Designing a nanobody against a transposase IS200-like domain

An arginine sits at the heart of the site on this transposase IS200-like domain-containing protein. It projects from a helix, with a second arginine next door and a phenylalanine and an isoleucine about a turn further on. All structures and binding effects described here are computed, not measured.

Target: MSDLIHDRTTVYSIGYHIVWSVKYRKDVLIGKVEKSLKQILIDIANEKEFIIKEMEIMSDSVHLFVSAKPKYSPSYIYKMLKGISGRRLFIKYPGLKKKLYKGHLWNLQTYVETVGHISEDTIERYIQDQKKK

Starting nanobody: QVQLQESGGGLVQAGGSLRLSCAASGSLSRDNIMGWYRQAPGKQRELVAAIDVDGITNYANSVKGRFTISRDNAANTVYLQMNSLKPEDTAVYYCNVGLFRGDVPEDEYWGQGTQVTVSS

Here is the predicted structure of the unmutated complex.
Amino acid sequence: MSDLIHDRTTVYSIGYHIVWSVKYRKDVLIGKVEKSLKQILIDIANEKEFIIKEMEIMSDSVHLFVSAKPKYSPSYIYKMLKGISGRRLFIKYPGLKKKLYKGHLWNLQTYVETVGHISEDTIERYIQDQKKK
Amino acid sequence: QVQLQESGGGLVQAGGSLRLSCAASGSLSRDNIMGWYRQAPGKQRELVAAIDVDGITNYANSVKGRFTISRDNAANTVYLQMNSLKPEDTAVYYCNVGLFRGDVPEDEYWGQGTQVTVSS
């Protein structure tokens, strides 16, 4: 096995606490809709290179801890999560739009708080530890 | 305004295949969902399949594994490949486009419908 020469390039991931609610606080995120929304958010994260570290879906709100590379602004992250999830829920539940005032699922406002960083050095140490076995 | 033109319907024997096409003209927002609905005589219109701009699909349980929806974003055209057709698939098939801004639905458009008849 050849020795790897490591470039000391550090890759940072930034963590965000993101919260948003259903418009008018309607209790629509229950049962099959809740389960579908969980899977939809996981799929979006995988497609967009976001990592969902924690997720809680309440009957009228979504609470996420998300990490992503610094090139992704927090507004890009929540716009993708909210926009795509709303559209995909309407695909899966065509009647949902008619149960909502003017078809609006999500409130415009989104709470976002920056919570931390994760460095590439942590990943490099994991790889190096595998070689020492 | 968006106008939808369906094509590809017709008469086919059970077990056969048809491919429906629907071309959208006019202004489509980037965030849209295209799909196919069907209505048999005496029944309510039902979703058959839908696809968003990213290629994410949803199918009615009755057509899963037999029908495939796809789209060409450059041509604003949606397709429905219908295999292993059964007499109960007989219906008028309607193209549908729903426009969105983010998660907010906007205008919705329907095609004129194309007849699919599956004989035994």
């Amino acid at each position: 096995m050849s020795d790897l020469i490591h470039d000391r390039t550090t890759v940072y991931s930034i963590g965000y606490h993101i919260v948003w609610s259903v418009k008018y606080r309607k209790d629509v995120l229950i049962g099959k809709v809740e389960k579908s929304l969980k899977q939809i958010l996981i799929d979006i994260a995988n497609e967009k290179e976001f990592i969902i570290k924690e997720m809680e879906i309440m009957s009228d709100s979504v609470h996420l801890f998300v990490s992503a590379k610094p090139k992704y602004s927090p507004s890009y992250i929540y716009k993708m999560l909210k926009g795509i999830s709303g559209r995909r829920l309407f695909i899966k539940y065509p009647g949902l739009k008619k149960k909502l005032y003017k078809g609006h699922l999500w409130n415009l406002q989104t709470y976002v708080e920056t919570v931390g960083h994760i460095s590439e050095d942590t990943i490099e140490r994991y790889i190096q530890d595998q070689k020492k076995k | 305004q968006v106008q939808l033109q369906e094509s590809g319907g017709g008469l086919v024997q059970a077990g056969g295949s048809l491919r429906l096409s629907c071309a959208a003209s006019g202004s489509l927002s980037r965030d849209n969902i295209m799909g196919w609905y069907r209505q048999a005589p005496g029944k309510q219109r039902e979703l058959v399949a839908a696809i968003d701009v990213d290629g994410i699909t949803n199918y009615a349980n009755s057509v899963k594994g037999r029908f495939t929806i796809s789209r060409d974003n450059a041509a604003n055209t949606v397709y429905l490949q219908m295999n292993s057709l059964k007499p109960e698939d007989t219906a008028v098939y309607y193209c549908n486009v729903g426009l969105f801004r983010g998660d907010v639905p906007e205008d919705e458009y329907w095609g004129q419908g194309t007849q699919v008849t599956v004989s035994s």

Numbering runs sequentially along each chain, not by an antibody scheme. That central arginine is the target's Arg87, and the nanobody initially meets it with Asp31 and Ile33 of CDR1 and Phe100 and Gly102 of CDR3. CDR2 faces the target's Arg88 and Ile91. Every swap is in the nanobody and is made on the running best.

The first variant, D52S in CDR2, is predicted to bind worse. Asp52 forms a salt bridge with the target's Arg88, which a short, neutral serine cannot replace. The variant has no reliable pose, and the starting design stays.

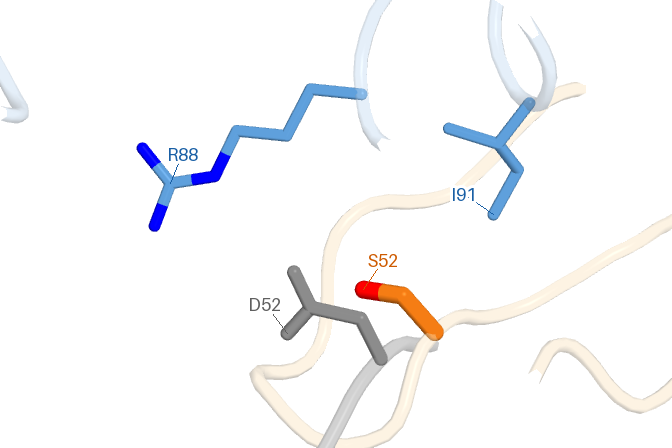
D52S beside the target's Arg88 and Ile91, with the old side chain gray, the new one orange and target residues blue. The close-ups each come from a single predicted structure, whose polar contacts are dashed; the discussion ignores those that don't recur across predictions.

Together, D31E, I56L and G102D rank far lower. Before the swaps, Asp31 pairs with the target's Arg87, Ile56 rests on Arg88, and the backbone of Gly102 hydrogen-bonds to Arg87. Afterward the placement is uncertain, and no single swap can be blamed.

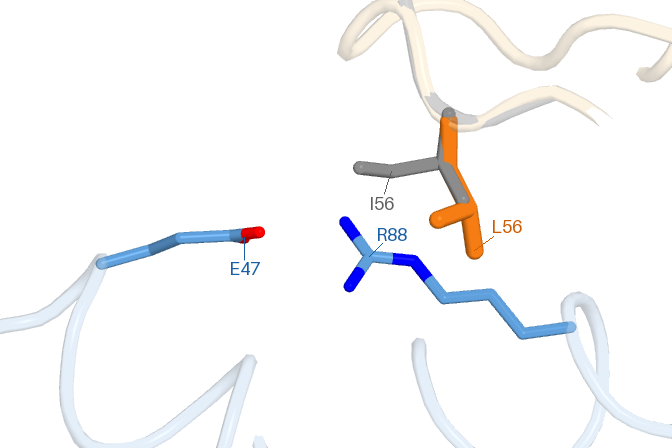
I56L laid onto the earlier pose, with the target's Glu47 and Arg88.

D52R is predicted to diminish binding greatly, leaving no dependable pose. A positive side chain replaces the acidic partner of the target's Arg88, so repulsion probably compounds the loss of the salt bridge.

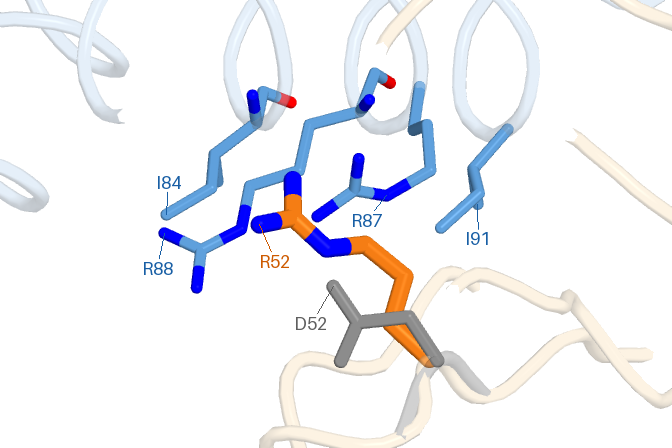
D52R laid onto the earlier pose, with the target's Ile84, Arg87, Arg88 and Ile91.

N96Q, at the base of CDR3, ranks higher and becomes the running best. Neither amide keeps a steady contact with the target, so the effect is presumably indirect. The nanobody's Asp52 and Asp54 gain salt bridges to Arg87, while Gly102 loses its hydrogen bond and Val104 slips away from the target's His104.

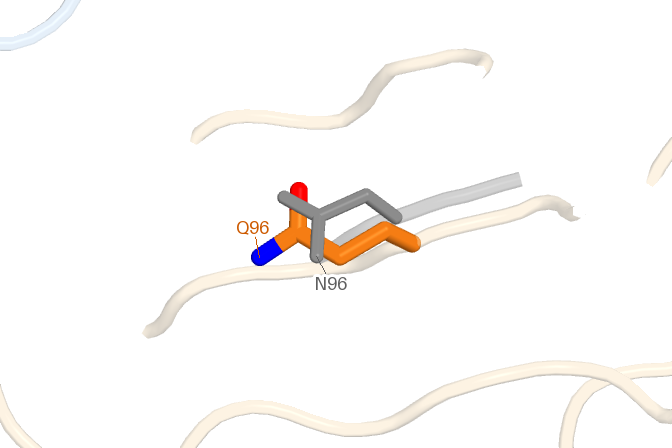
N96Q, with no target residue near enough to be drawn.

A variant combining D52Q, F100Q and V104M is predicted to bind much worse. It gives up an aspartate that now bridges both target arginines, an aromatic ring lying against Arg87 and Phe90, and a valine that only grazes His104. No clear pose emerges, and the three effects cannot be separated.

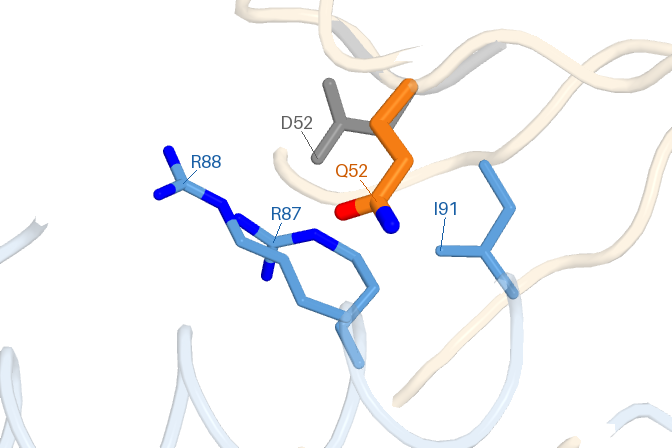
D52Q laid onto the earlier pose, with the target's Arg87, Arg88 and Ile91.

D103Y in CDR3 ranks lower and is set aside. The aspartate lies against the target's Gly83, Gly86 and Trp106. Tyrosine trades Gly86 for Lys82 and adds a hydrogen bond to the backbone of Asn107, changes that do not explain the decline.

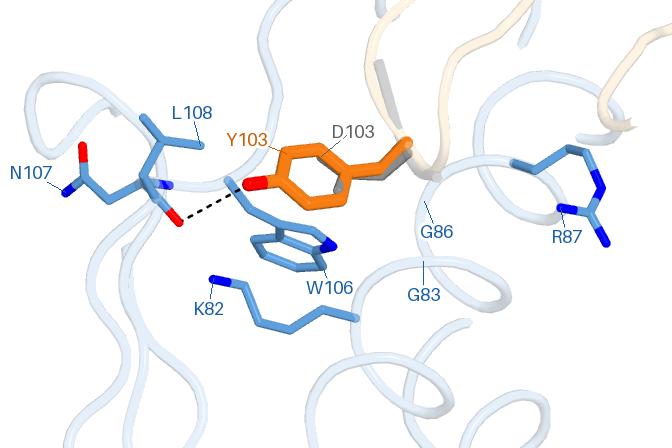
D103Y among the target's Lys82, Gly83, Gly86, Arg87, Trp106, Asn107 and Leu108.

With A50G in CDR2, predicted binding is far worse. Alanine's methyl group touches the target's Ile91, and the glycine variant cannot be placed with confidence. This design may depend on that small hydrophobic contact, or on alanine's stiffer backbone.

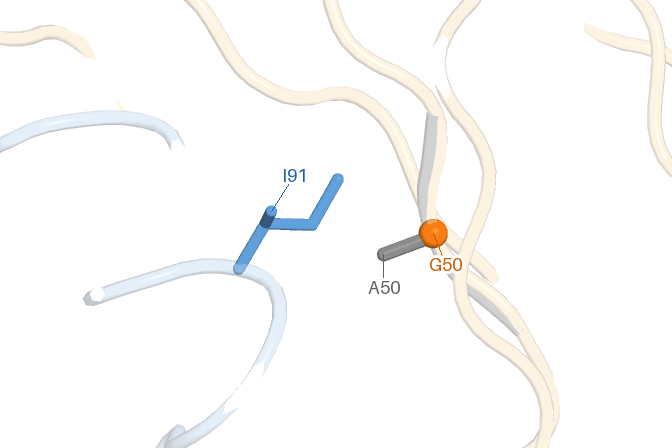
A50G laid onto the earlier pose, with the target's Ile91.

The combination of I56W, D103Y and P105M is predicted to boost binding, and all three swaps pass into the running best. Trp56 covers the target's Ile91 as well as Arg88. Tyr103 now touches Lys82, Gly83, Gly86 and Trp106, and hydrogen-bonds to the backbones of Trp106 and Asn107. Met105 keeps the proline's contact with Phe90 but not those with Lys97 and Gly103.

Elsewhere, the nanobody's Gly102 regains its bond to Arg87, while Asp52 and Asp54 let go of that arginine. Since D103Y alone ranks lower, its companions probably supply the gain or help it fit.

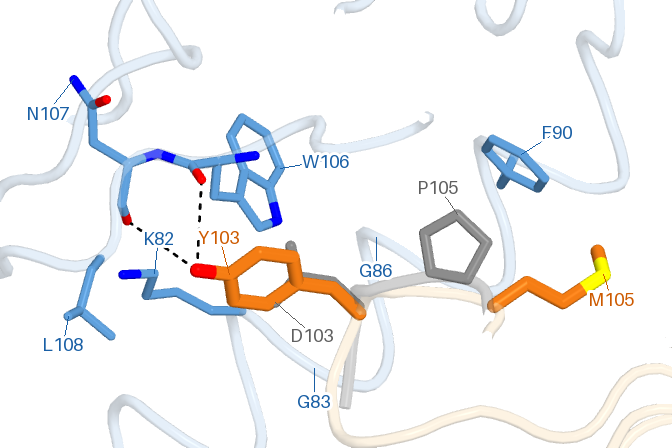
D103Y and P105M with the target's Lys82, Gly83, Gly86, Phe90, Trp106, Asn107 and Leu108.

D31L in CDR1 ranks far lower. Leucine still lies against the target's Arg87 but cannot form the salt bridge, which suggests that charge matters more here than packing. A new bridge from the nanobody's Glu108 to Lys97 does not make up the difference.

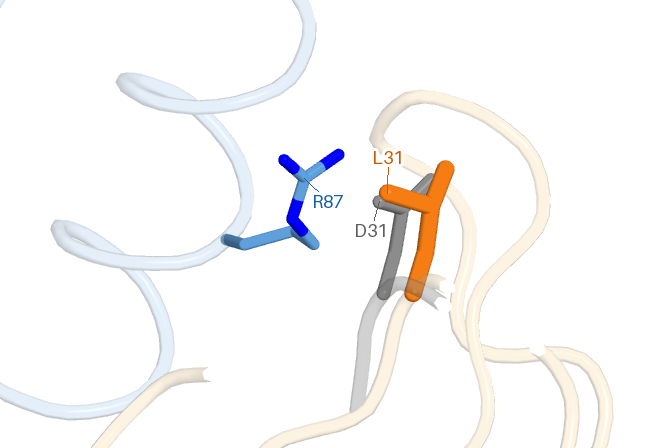
D31L next to the target's Arg87.

D52T is predicted to bind worse. The salt bridge to the target's Arg88 disappears, and threonine merely brushes Ile91. As with serine, a hydroxyl seems a poor substitute for a negative charge.

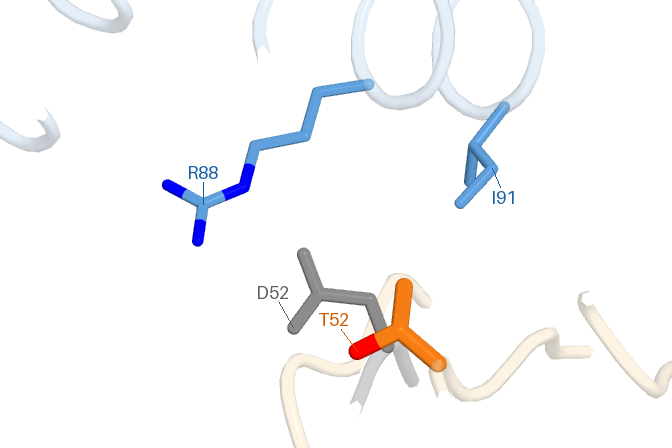
D52T with the target's Arg88 and Ile91.

The CDR3 swap G98D is predicted to diminish binding. Neither residue has a lasting target contact, but the nanobody's Tyr103 leaves Gly86 and gains a hydrogen bond to the backbone of Leu108. Replacing glycine may disturb the shape of the loop.

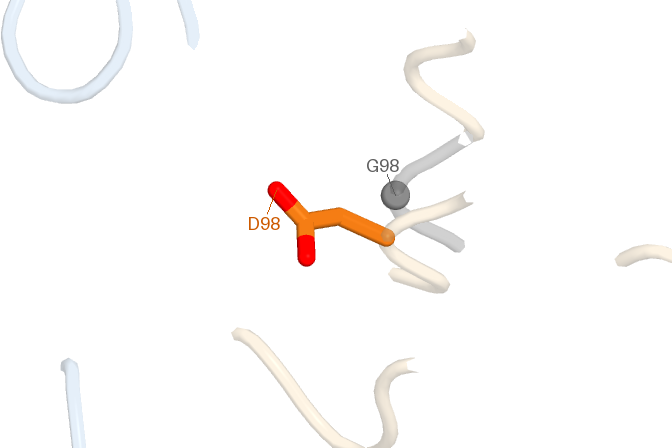
G98D, with no target residue close enough to be shown.

I33L in CDR1 ranks lower. Isoleucine spans the target's Arg87 and Ile91, whereas leucine reaches only Ile91, and the nanobody's Tyr103 again leaves Gly86. The two side chains are the same size, so the position of the branch probably matters.

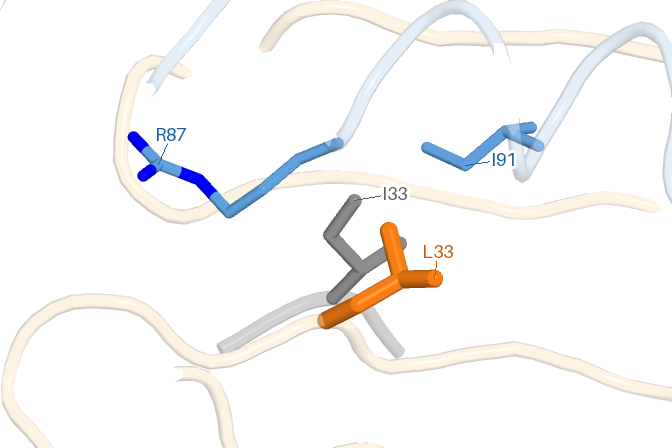
I33L with the target's Arg87 and Ile91.

A50G, made on the current design, is predicted to bind better and joins the running best. Here alanine only skims the target's Ile91, as does glycine, so little is sacrificed. The framework residues Tyr37 and Leu47 now meet the target's Pro94 and Trp56 reaches Ile40, although Ile33 leaves Arg87 and Tyr103 loosens its hold. Removing the methyl may let the nanobody settle differently. The same swap ranks far lower in the earlier design, so its value depends on the rest of the sequence.

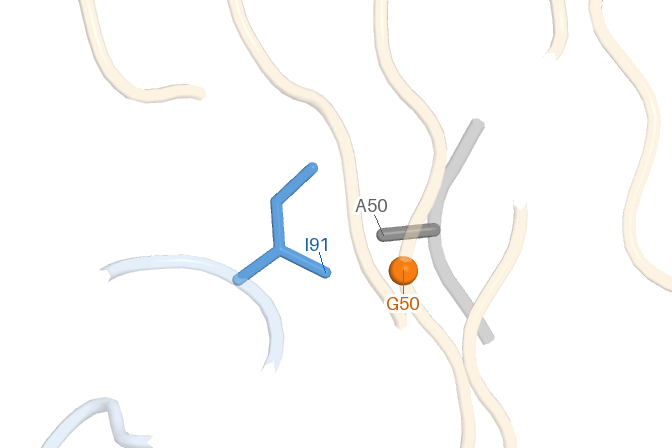
A50G beside the target's Ile91.

A variant carrying D52M, G102Q and E108N ranks far lower. The original residues provide a salt bridge to the target's Arg88, a backbone hydrogen bond to Arg87 and a salt bridge to Lys97, respectively. None of the replacements holds a steady contact, and the nanobody adopts a different pose. The share of each swap is unknown.

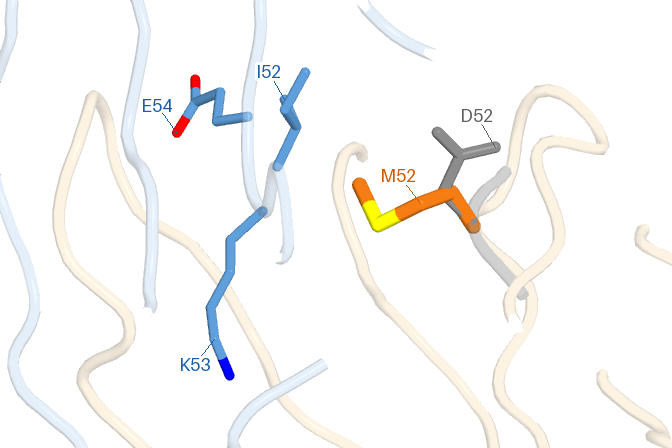
D52M, with the old binder laid onto the new pose near the target's Ile52, Lys53 and Glu54.

The reversion W56I is predicted to bind much worse. Tryptophan spreads across the target's Ile40, Arg88 and Ile91, while isoleucine makes only glancing contact with the latter two. The nanobody's Asp52 and Asp54 regain bridges to Arg87, but Gly102 loses its hydrogen bond. This single swap shows that the design relies on Trp56, probably because its broad ring suits both hydrophobic side chains and arginine.

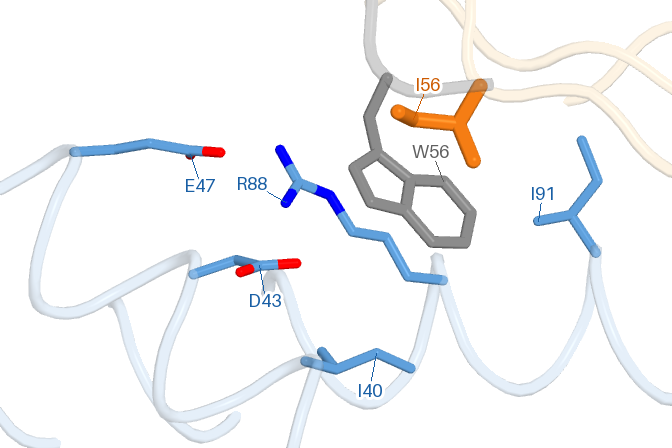
W56I with the target's Ile40, Asp43, Glu47, Arg88 and Ile91.

The best design overall carries A50G, I56W, N96Q, D103Y and P105M. It ranks far higher than the start, and its interface is predicted with confidence.

Final nanobody: QVQLQESGGGLVQAGGSLRLSCAASGSLSRDNIMGWYRQAPGKQRELVAGIDVDGWTNYANSVKGRFTISRDNAANTVYLQMNSLKPEDTAVYYCQVGLFRGYVMEDEYWGQGTQVTVSS

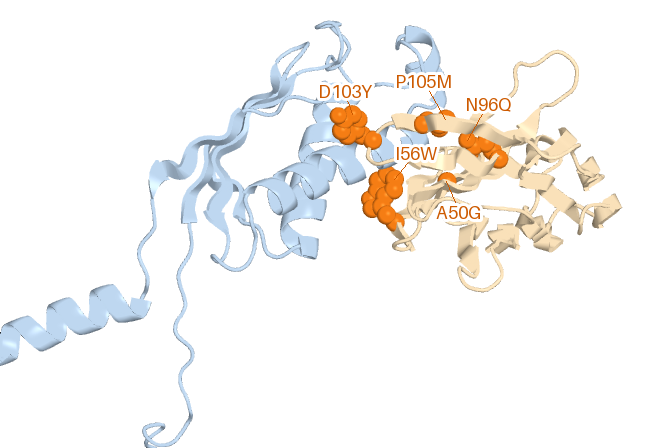
The final complex, with the target pale blue, the nanobody pale orange and side chains that differ from the start as orange spheres.

For this target, the predictions favor acidic partners for the two arginines, with nanobody Asp31 facing Arg87 and Asp52 facing Arg88. Around these they favor close hydrophobic packing, from tryptophan at nanobody position 56 over Ile40, Arg88 and Ile91, and from isoleucine at 33 against Ile91. The nanobody's Phe100, Gly102 and Glu108 also contact the target, but none is tested alone.

Away from the target, glutamine is preferred to asparagine at nanobody position 96, and glycine to aspartate at 98. Gly50 and Tyr103 appear only in the higher-ranking designs that also carry Trp56 and Met105. Above all, the predictions argue against removing the negative charge at 31 or 52, putting a positive charge at 52, or shrinking Trp56 back to isoleucine.